# Designing a nanobody against a Chloroflexota STAS/SEC14 domain-containing protein

Target sequence, which may be one domain of the protein: MVIRPLEIQNAYATYDETTRIVHVTYRGSLDSEVSSAVYEWLNRLIEMVGAEAIFGQIWDFRNVDQFMPDNLQDARKNSRIMNLKQNTGRFPVAMIVKDYYQEEILRGPMKNVPENTRKAIVHSTKDGLAFLQRWHIDNAPESE

Starting nanobody (VHH) sequence: EVQLVESGGGLVQAGGSLRLSCVASGITLSGRPMAWYRQPPGNERDWVATILLDVTNYADSVKGRFTVSRDNAKNTLYLQMNSLEPEDTATYYCWDFMRKIWGQGTLVTVSS

The site combines a helical stretch of the target, K126 to I137, with a neighboring patch formed by loop residues T19 and F55 and strand residues R20 and I21. In the starting design, the nanobody's CDR2 lies across the helix and T19, with framework residue W47 beside it. CDR3 covers target F55, H136 and R20, and CDR1 reaches T19 and F55. Residues are numbered sequentially along each chain, without an antibody numbering scheme.

All complexes here are computer models, and the binding outcomes are predictions drawn from them, not measurements. Each mutant is built on the best design so far, called the current lead, and compared with it.

## CDR3 and the target's aromatic patch

K100->I in CDR3 scores level with the current lead, which is the starting design. Binder K100 only grazes target P141, and isoleucine grazes P141 and E144, while binder W95 gains contact with target A140. This position seems too peripheral for the loss of its charge to matter, and lysine stays.

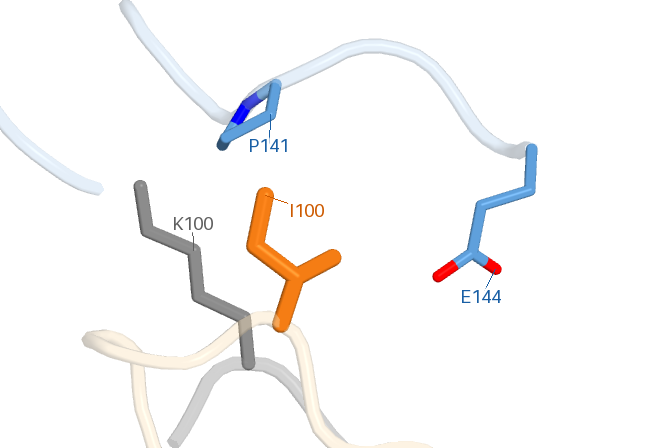
K100->I near target P141 and E144, with the old side chain gray, the new one orange and target residues blue. These views use one predicted model apiece and draw its polar contacts as dashes; only those that persist from model to model count as bonds in the text.

F97->R, also in CDR3, comes out far behind in the prediction. Binder F97 rests against target F55 and H136, whose rings suit an aromatic partner. The arginine mutant yields no reliable bound model, which suggests that a flexible, charged side chain is a poor substitute here.

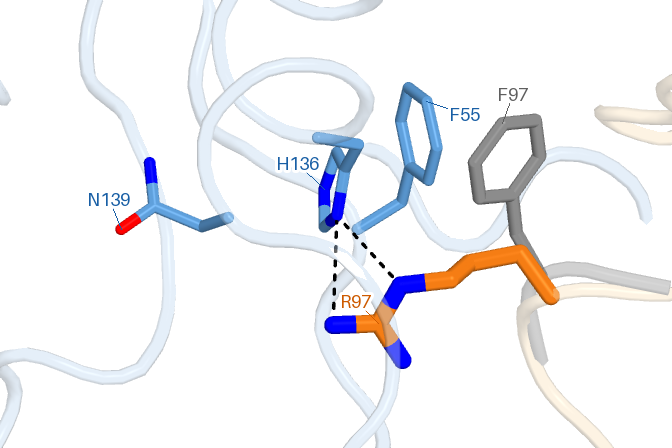
F97->R with target F55, H136 and N139.

For F97->S, the predicted effect is strongly negative. Again the complex cannot be modeled with confidence. Serine is small and polar, and would presumably leave target F55 and H136 largely uncovered. The current lead keeps F97.

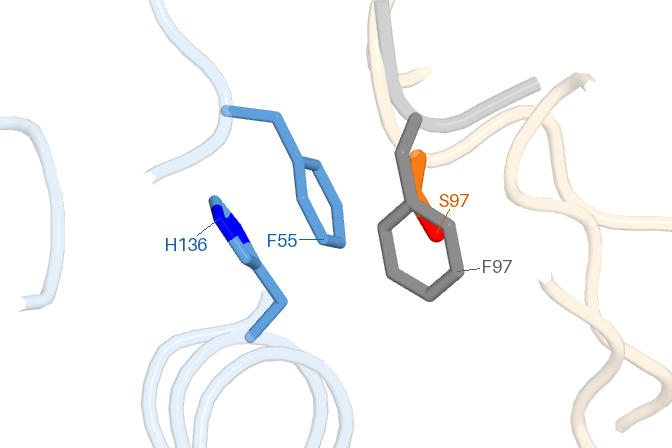
F97->S with target F55 and H136.

## CDR2 and the neighboring loops

L53->P in CDR2 scores far below the current lead. Binder L53 lies against target T19, whereas the mutant has no dependable placement. Proline shortens the side chain, restricts the backbone and removes an amide hydrogen, so the cause could be lost packing, a distorted loop or both.

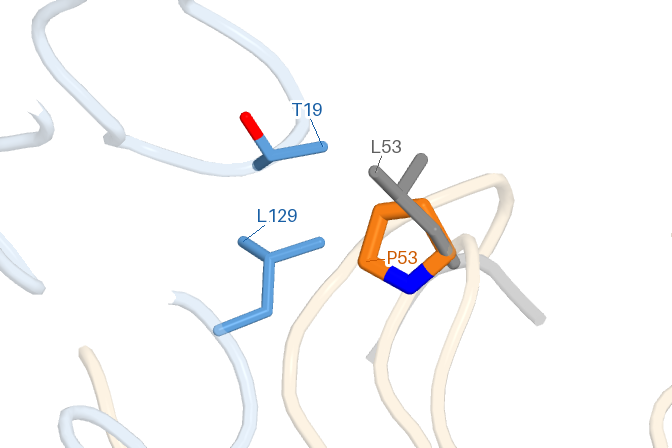
L53->P with target T19 and L129.

The CDR1 replacement S30->L makes no appreciable difference to the prediction. Serine and leucine both just brush target T18. The added nonpolar surface apparently finds nothing to bury itself against, and the replacement is not kept.

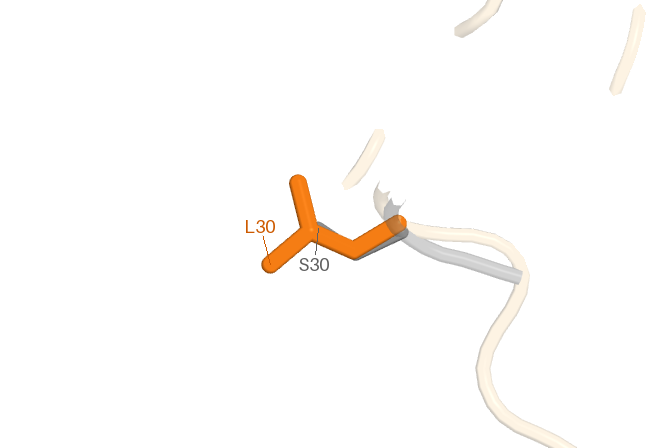
S30->L, with no target residue close enough to be drawn.

With L52->S in CDR2, the nanobody comes out far behind in the prediction. Binder L52 sits between the two parts of the site, touching target T19, I21 and F55 on one side and L129 and Q133 on the other. No trustworthy complex emerges with serine, which is probably too small and polar to fill this mostly hydrophobic space.

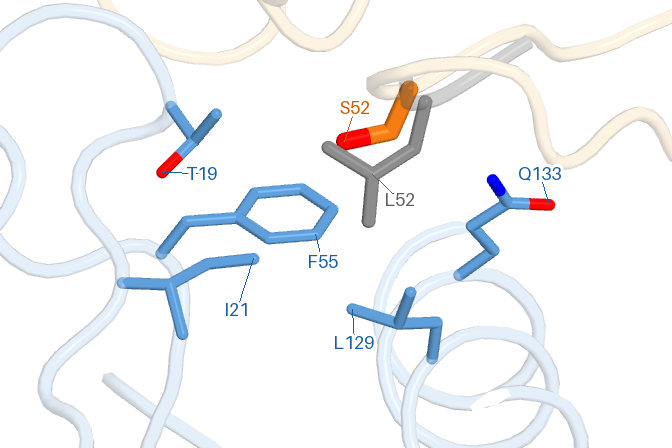
L52->S with target T19, I21, F55, L129 and Q133.

The double mutant L53->H and F97->W scores far below the current lead. It alters the binder residues lying on target T19 and on F55 and H136, and its binding arrangement is uncertain. Histidine is more polar than leucine and tryptophan is bulkier than phenylalanine, but neither is tested alone, so the loss cannot be assigned. The starting design remains the current lead.

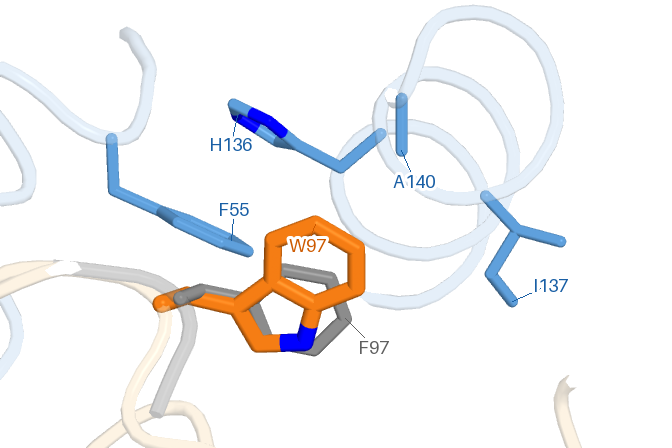
F97->W with target F55, H136, I137 and A140.

## The surroundings of target R20

R99->E in CDR3 has a positive predicted effect. Binder R99 has no consistent contact with the target, while glutamate comes just within reach of target R20. The contact is light, so the likely benefit is electrostatic, with a negative charge taking the place of a positive one near an arginine. This mutant becomes the current lead.

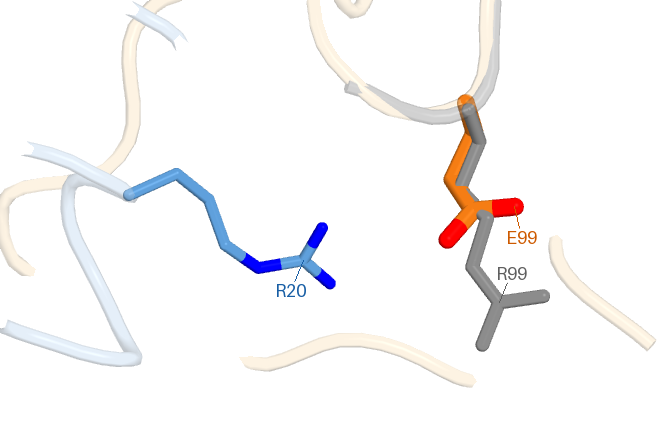
R99->E with target R20.

Together, T50->W in CDR2 and M98->Y in CDR3 come out far behind in the prediction. In the current lead, binder T50 sits against target I137, and binder M98 against target R20, A53 and F55. The mutant gives no convincing bound model. Large rings may crowd these already occupied spaces, though either replacement could be responsible, and both are dropped.

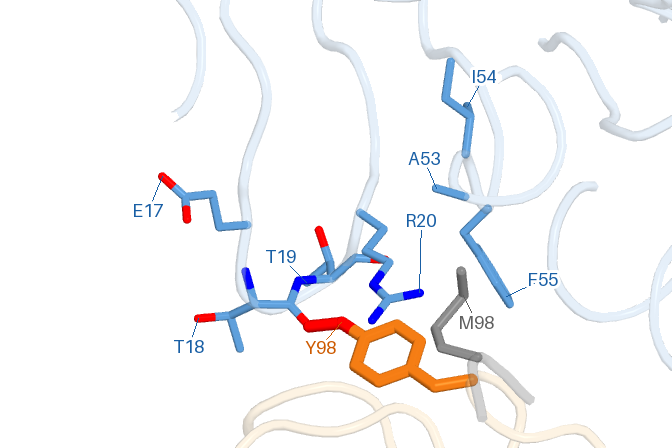
M98->Y with target E17, T18, T19, R20, A53, I54 and F55.

R32->E in CDR1 scores below the current lead. Binder R32 is close to the like charge of target R20, yet glutamate only skims T18 and R20 and forms no salt bridge. Binder N57 gains a hydrogen bond to target Q133, but binder W47 and V55 lose their packing on target R134 and A130, respectively. A shift against the helix may outweigh any relief of repulsion, so R32 stays.

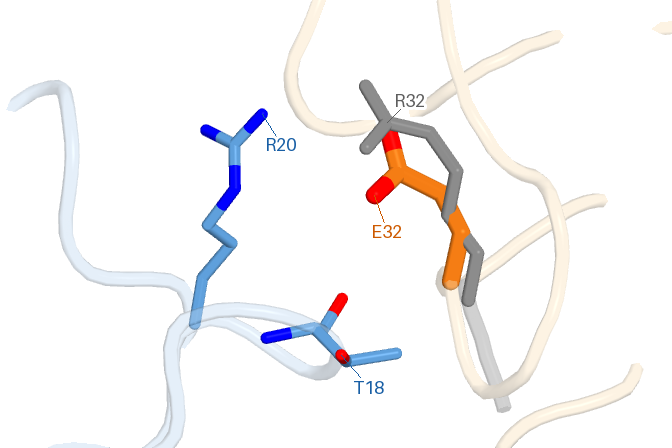
R32->E with target T18 and R20.

The predicted effect of S30->A with F97->N is strongly negative. Binder position 30 still just brushes target T18, and N97 still touches target F55 and H136, while binder P33 loses contact with target T19. The earlier mutants at these positions make N97 the likelier cause, although it is not isolated. A small polar amide can touch the same residues without supplying the broad surface of a ring.

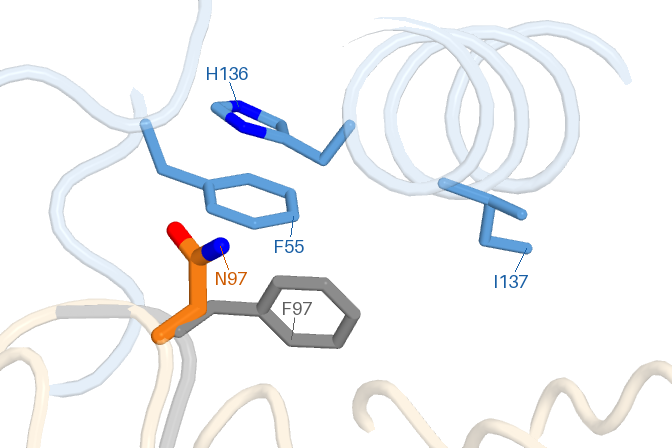
F97->N with target F55, H136 and I137.

M98->L in CDR3 comes out ahead in the prediction. Leucine retains methionine's contacts with target R20 and F55, trades A53 for T19, and adds a backbone hydrogen bond to R20. Binder P33 loses its contact with target T19. The branched, less flexible side chain may seat CDR3 better against the target strand. The current lead now carries L98 and E99.

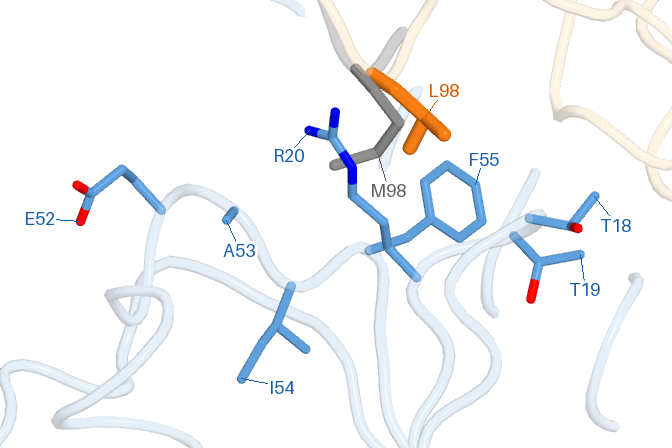
M98->L with target T18, T19, R20, E52, A53, I54 and F55.

## The CDR1 margin

S30->K scores about the same as the current lead and is not adopted. Lysine, like serine and leucine, makes only glancing contact with target T18. Binder position 30 therefore seems fairly indifferent to size and charge, as expected at an exposed rim.

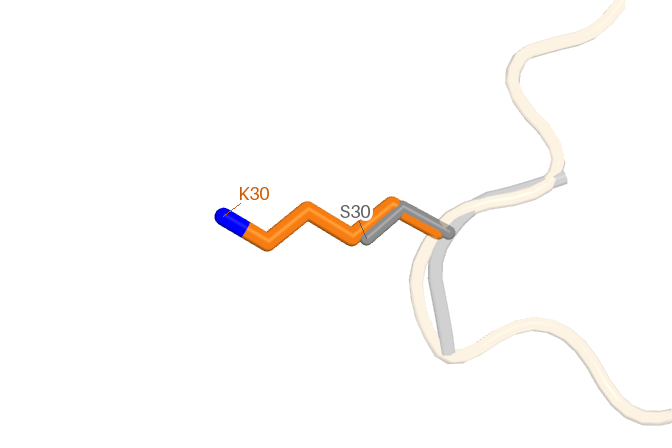
S30->K, with no target residue near enough to be shown.

For T28->A, the predicted effect is neutral. Neither threonine nor alanine at this binder position makes lasting contact with the target, so trimming the side chain removes no interaction with it. The current lead is unchanged.

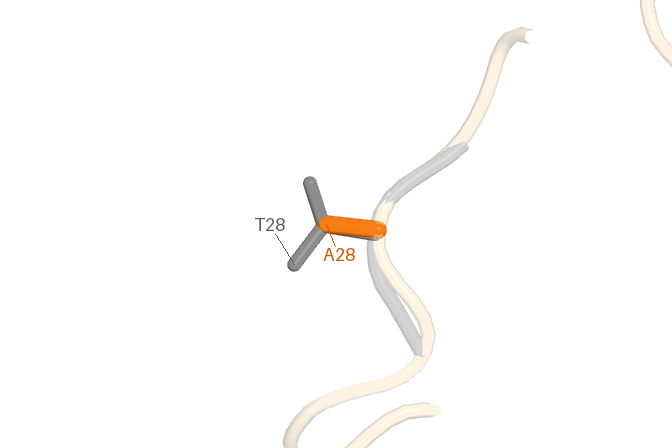
T28->A, with no target residue within drawing range.

M34->I comes out even in the prediction. Neither side chain engages the target steadily. Elsewhere, binder T50 exchanges its hydrogen bond to target Q133 for simple packing and loses contact with target I137. These indirect changes carry no evident net cost, and M34 stays.

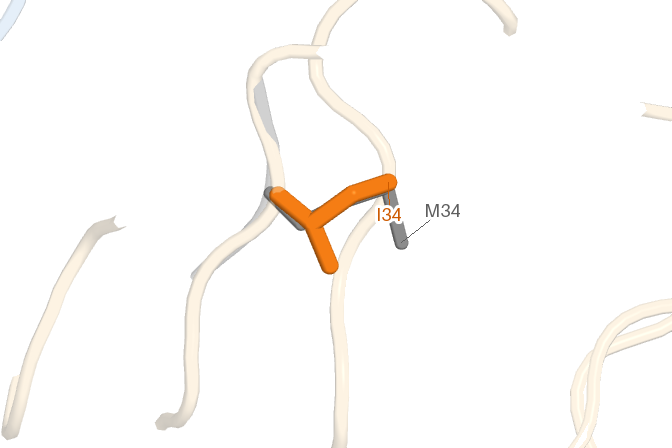
M34->I, with no target residue close enough to appear.

## The target helix and its flanks

G31->P in CDR1 combined with L52->I in CDR2 scores below the current lead. Proline packs against target T18 and T19, which glycine only grazes. Isoleucine keeps leucine's contacts with target T19, I21, L129 and Q133 and also reaches F55, while binder T50 loses its hydrogen bond to Q133. The extra packing evidently does not ensure a better fit. Either replacement might strain its loop, but the contacts do not settle the cause, and neither is kept.

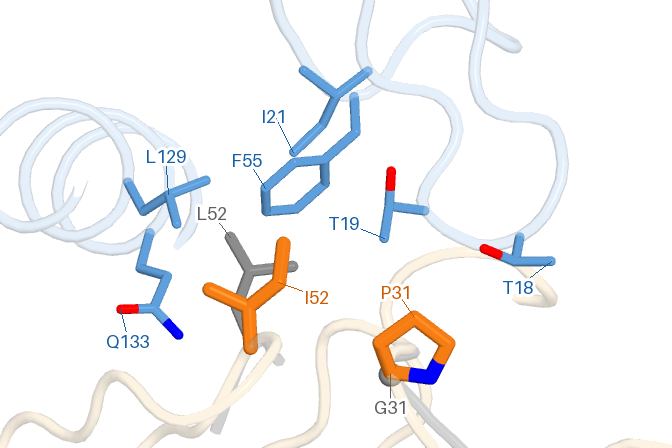
L52->I and G31->P with target T18, T19, I21, F55, L129 and Q133.

T28->A combined with the CDR2 replacement N57->L comes out ahead in the prediction. Binder A28 remains away from the target and is neutral on its own, which points to L57 as the source of the gain. Asparagine only skims target A130 and R134, whereas leucine settles against A130, Q133 and R134. It probably suits the alanine methyl group and the nonpolar stems of the longer side chains. Binder L52 also gains a backbone hydrogen bond to target Q133. Both replacements enter the current lead.

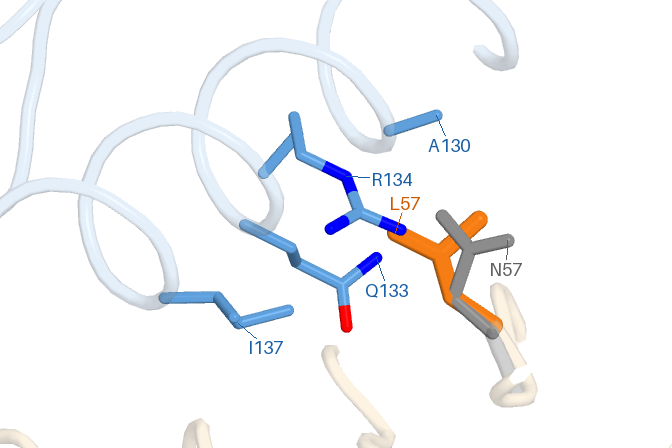
N57->L with target A130, Q133, R134 and I137.

F97->Y in CDR3 scores on a par with the current lead. Tyrosine preserves the packing on target F55 and H136, consistent with a preference for a ring of this size. Binder W95 gains contact with target P141, and binder K100 forms a hydrogen bond to the backbone of target E52. Meanwhile, binder L52 loses its backbone hydrogen bond to target Q133, and binder V55 loses contact with target K126. These changes may offset one another, and F97 stays.

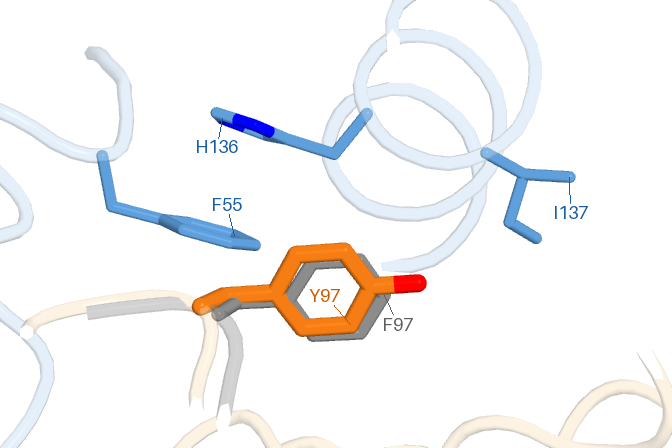
F97->Y with target F55, H136 and I137.

## The whole interface

The best design carries T28->A, N57->L, M98->L and R99->E. It scores far above the starting nanobody, and its interface is predicted with confidence. In this model, binder E99 forms a salt bridge with target R20, and binder W95, K100 and W102 meet the target loop at P141 and S143.

Final nanobody sequence: EVQLVESGGGLVQAGGSLRLSCVASGIALSGRPMAWYRQPPGNERDWVATILLDVTLYADSVKGRFTVSRDNAKNTLYLQMNSLEPEDTATYYCWDFLEKIWGQGTLVTVSS

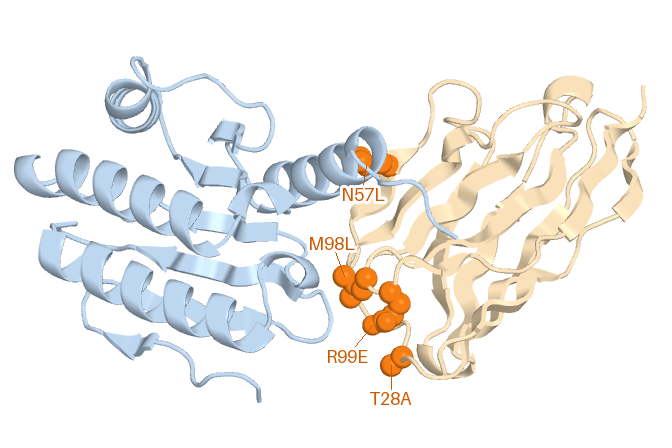
The whole final complex, with the target pale blue, the binder pale orange and side chains that differ from the start as orange spheres.

## What the target wants from a binder

The predictions favor a hydrophobic center spanning the target's helix and the adjoining patch. Binder position 97 is best served by phenylalanine or tyrosine against target F55 and H136. Leucine suits binder position 52 between target I21 and L129, position 53 on T19, position 57 along A130, Q133 and R134, and position 98 against T19, R20 and F55. Binder P33, W47 and V55 add packing but are not tested by replacement.

The favored polar contacts center on target Q133, which forms hydrogen bonds with binder T50 and the CDR2 backbone, and on target R20, which pairs with glutamate at binder position 99. Placement of that charge matters, since glutamate at binder position 32 is unfavorable. Binder positions 28, 30, 34 and 100 tolerate the single replacements tried but offer no predicted gain.

The predictions argue against small polar or positively charged side chains at binder position 97, serine at 52 and proline at 53. The pairs H53 with W97, W50 with Y98, and P31 with I52 are also disfavored in the binder, though their members cannot be judged separately.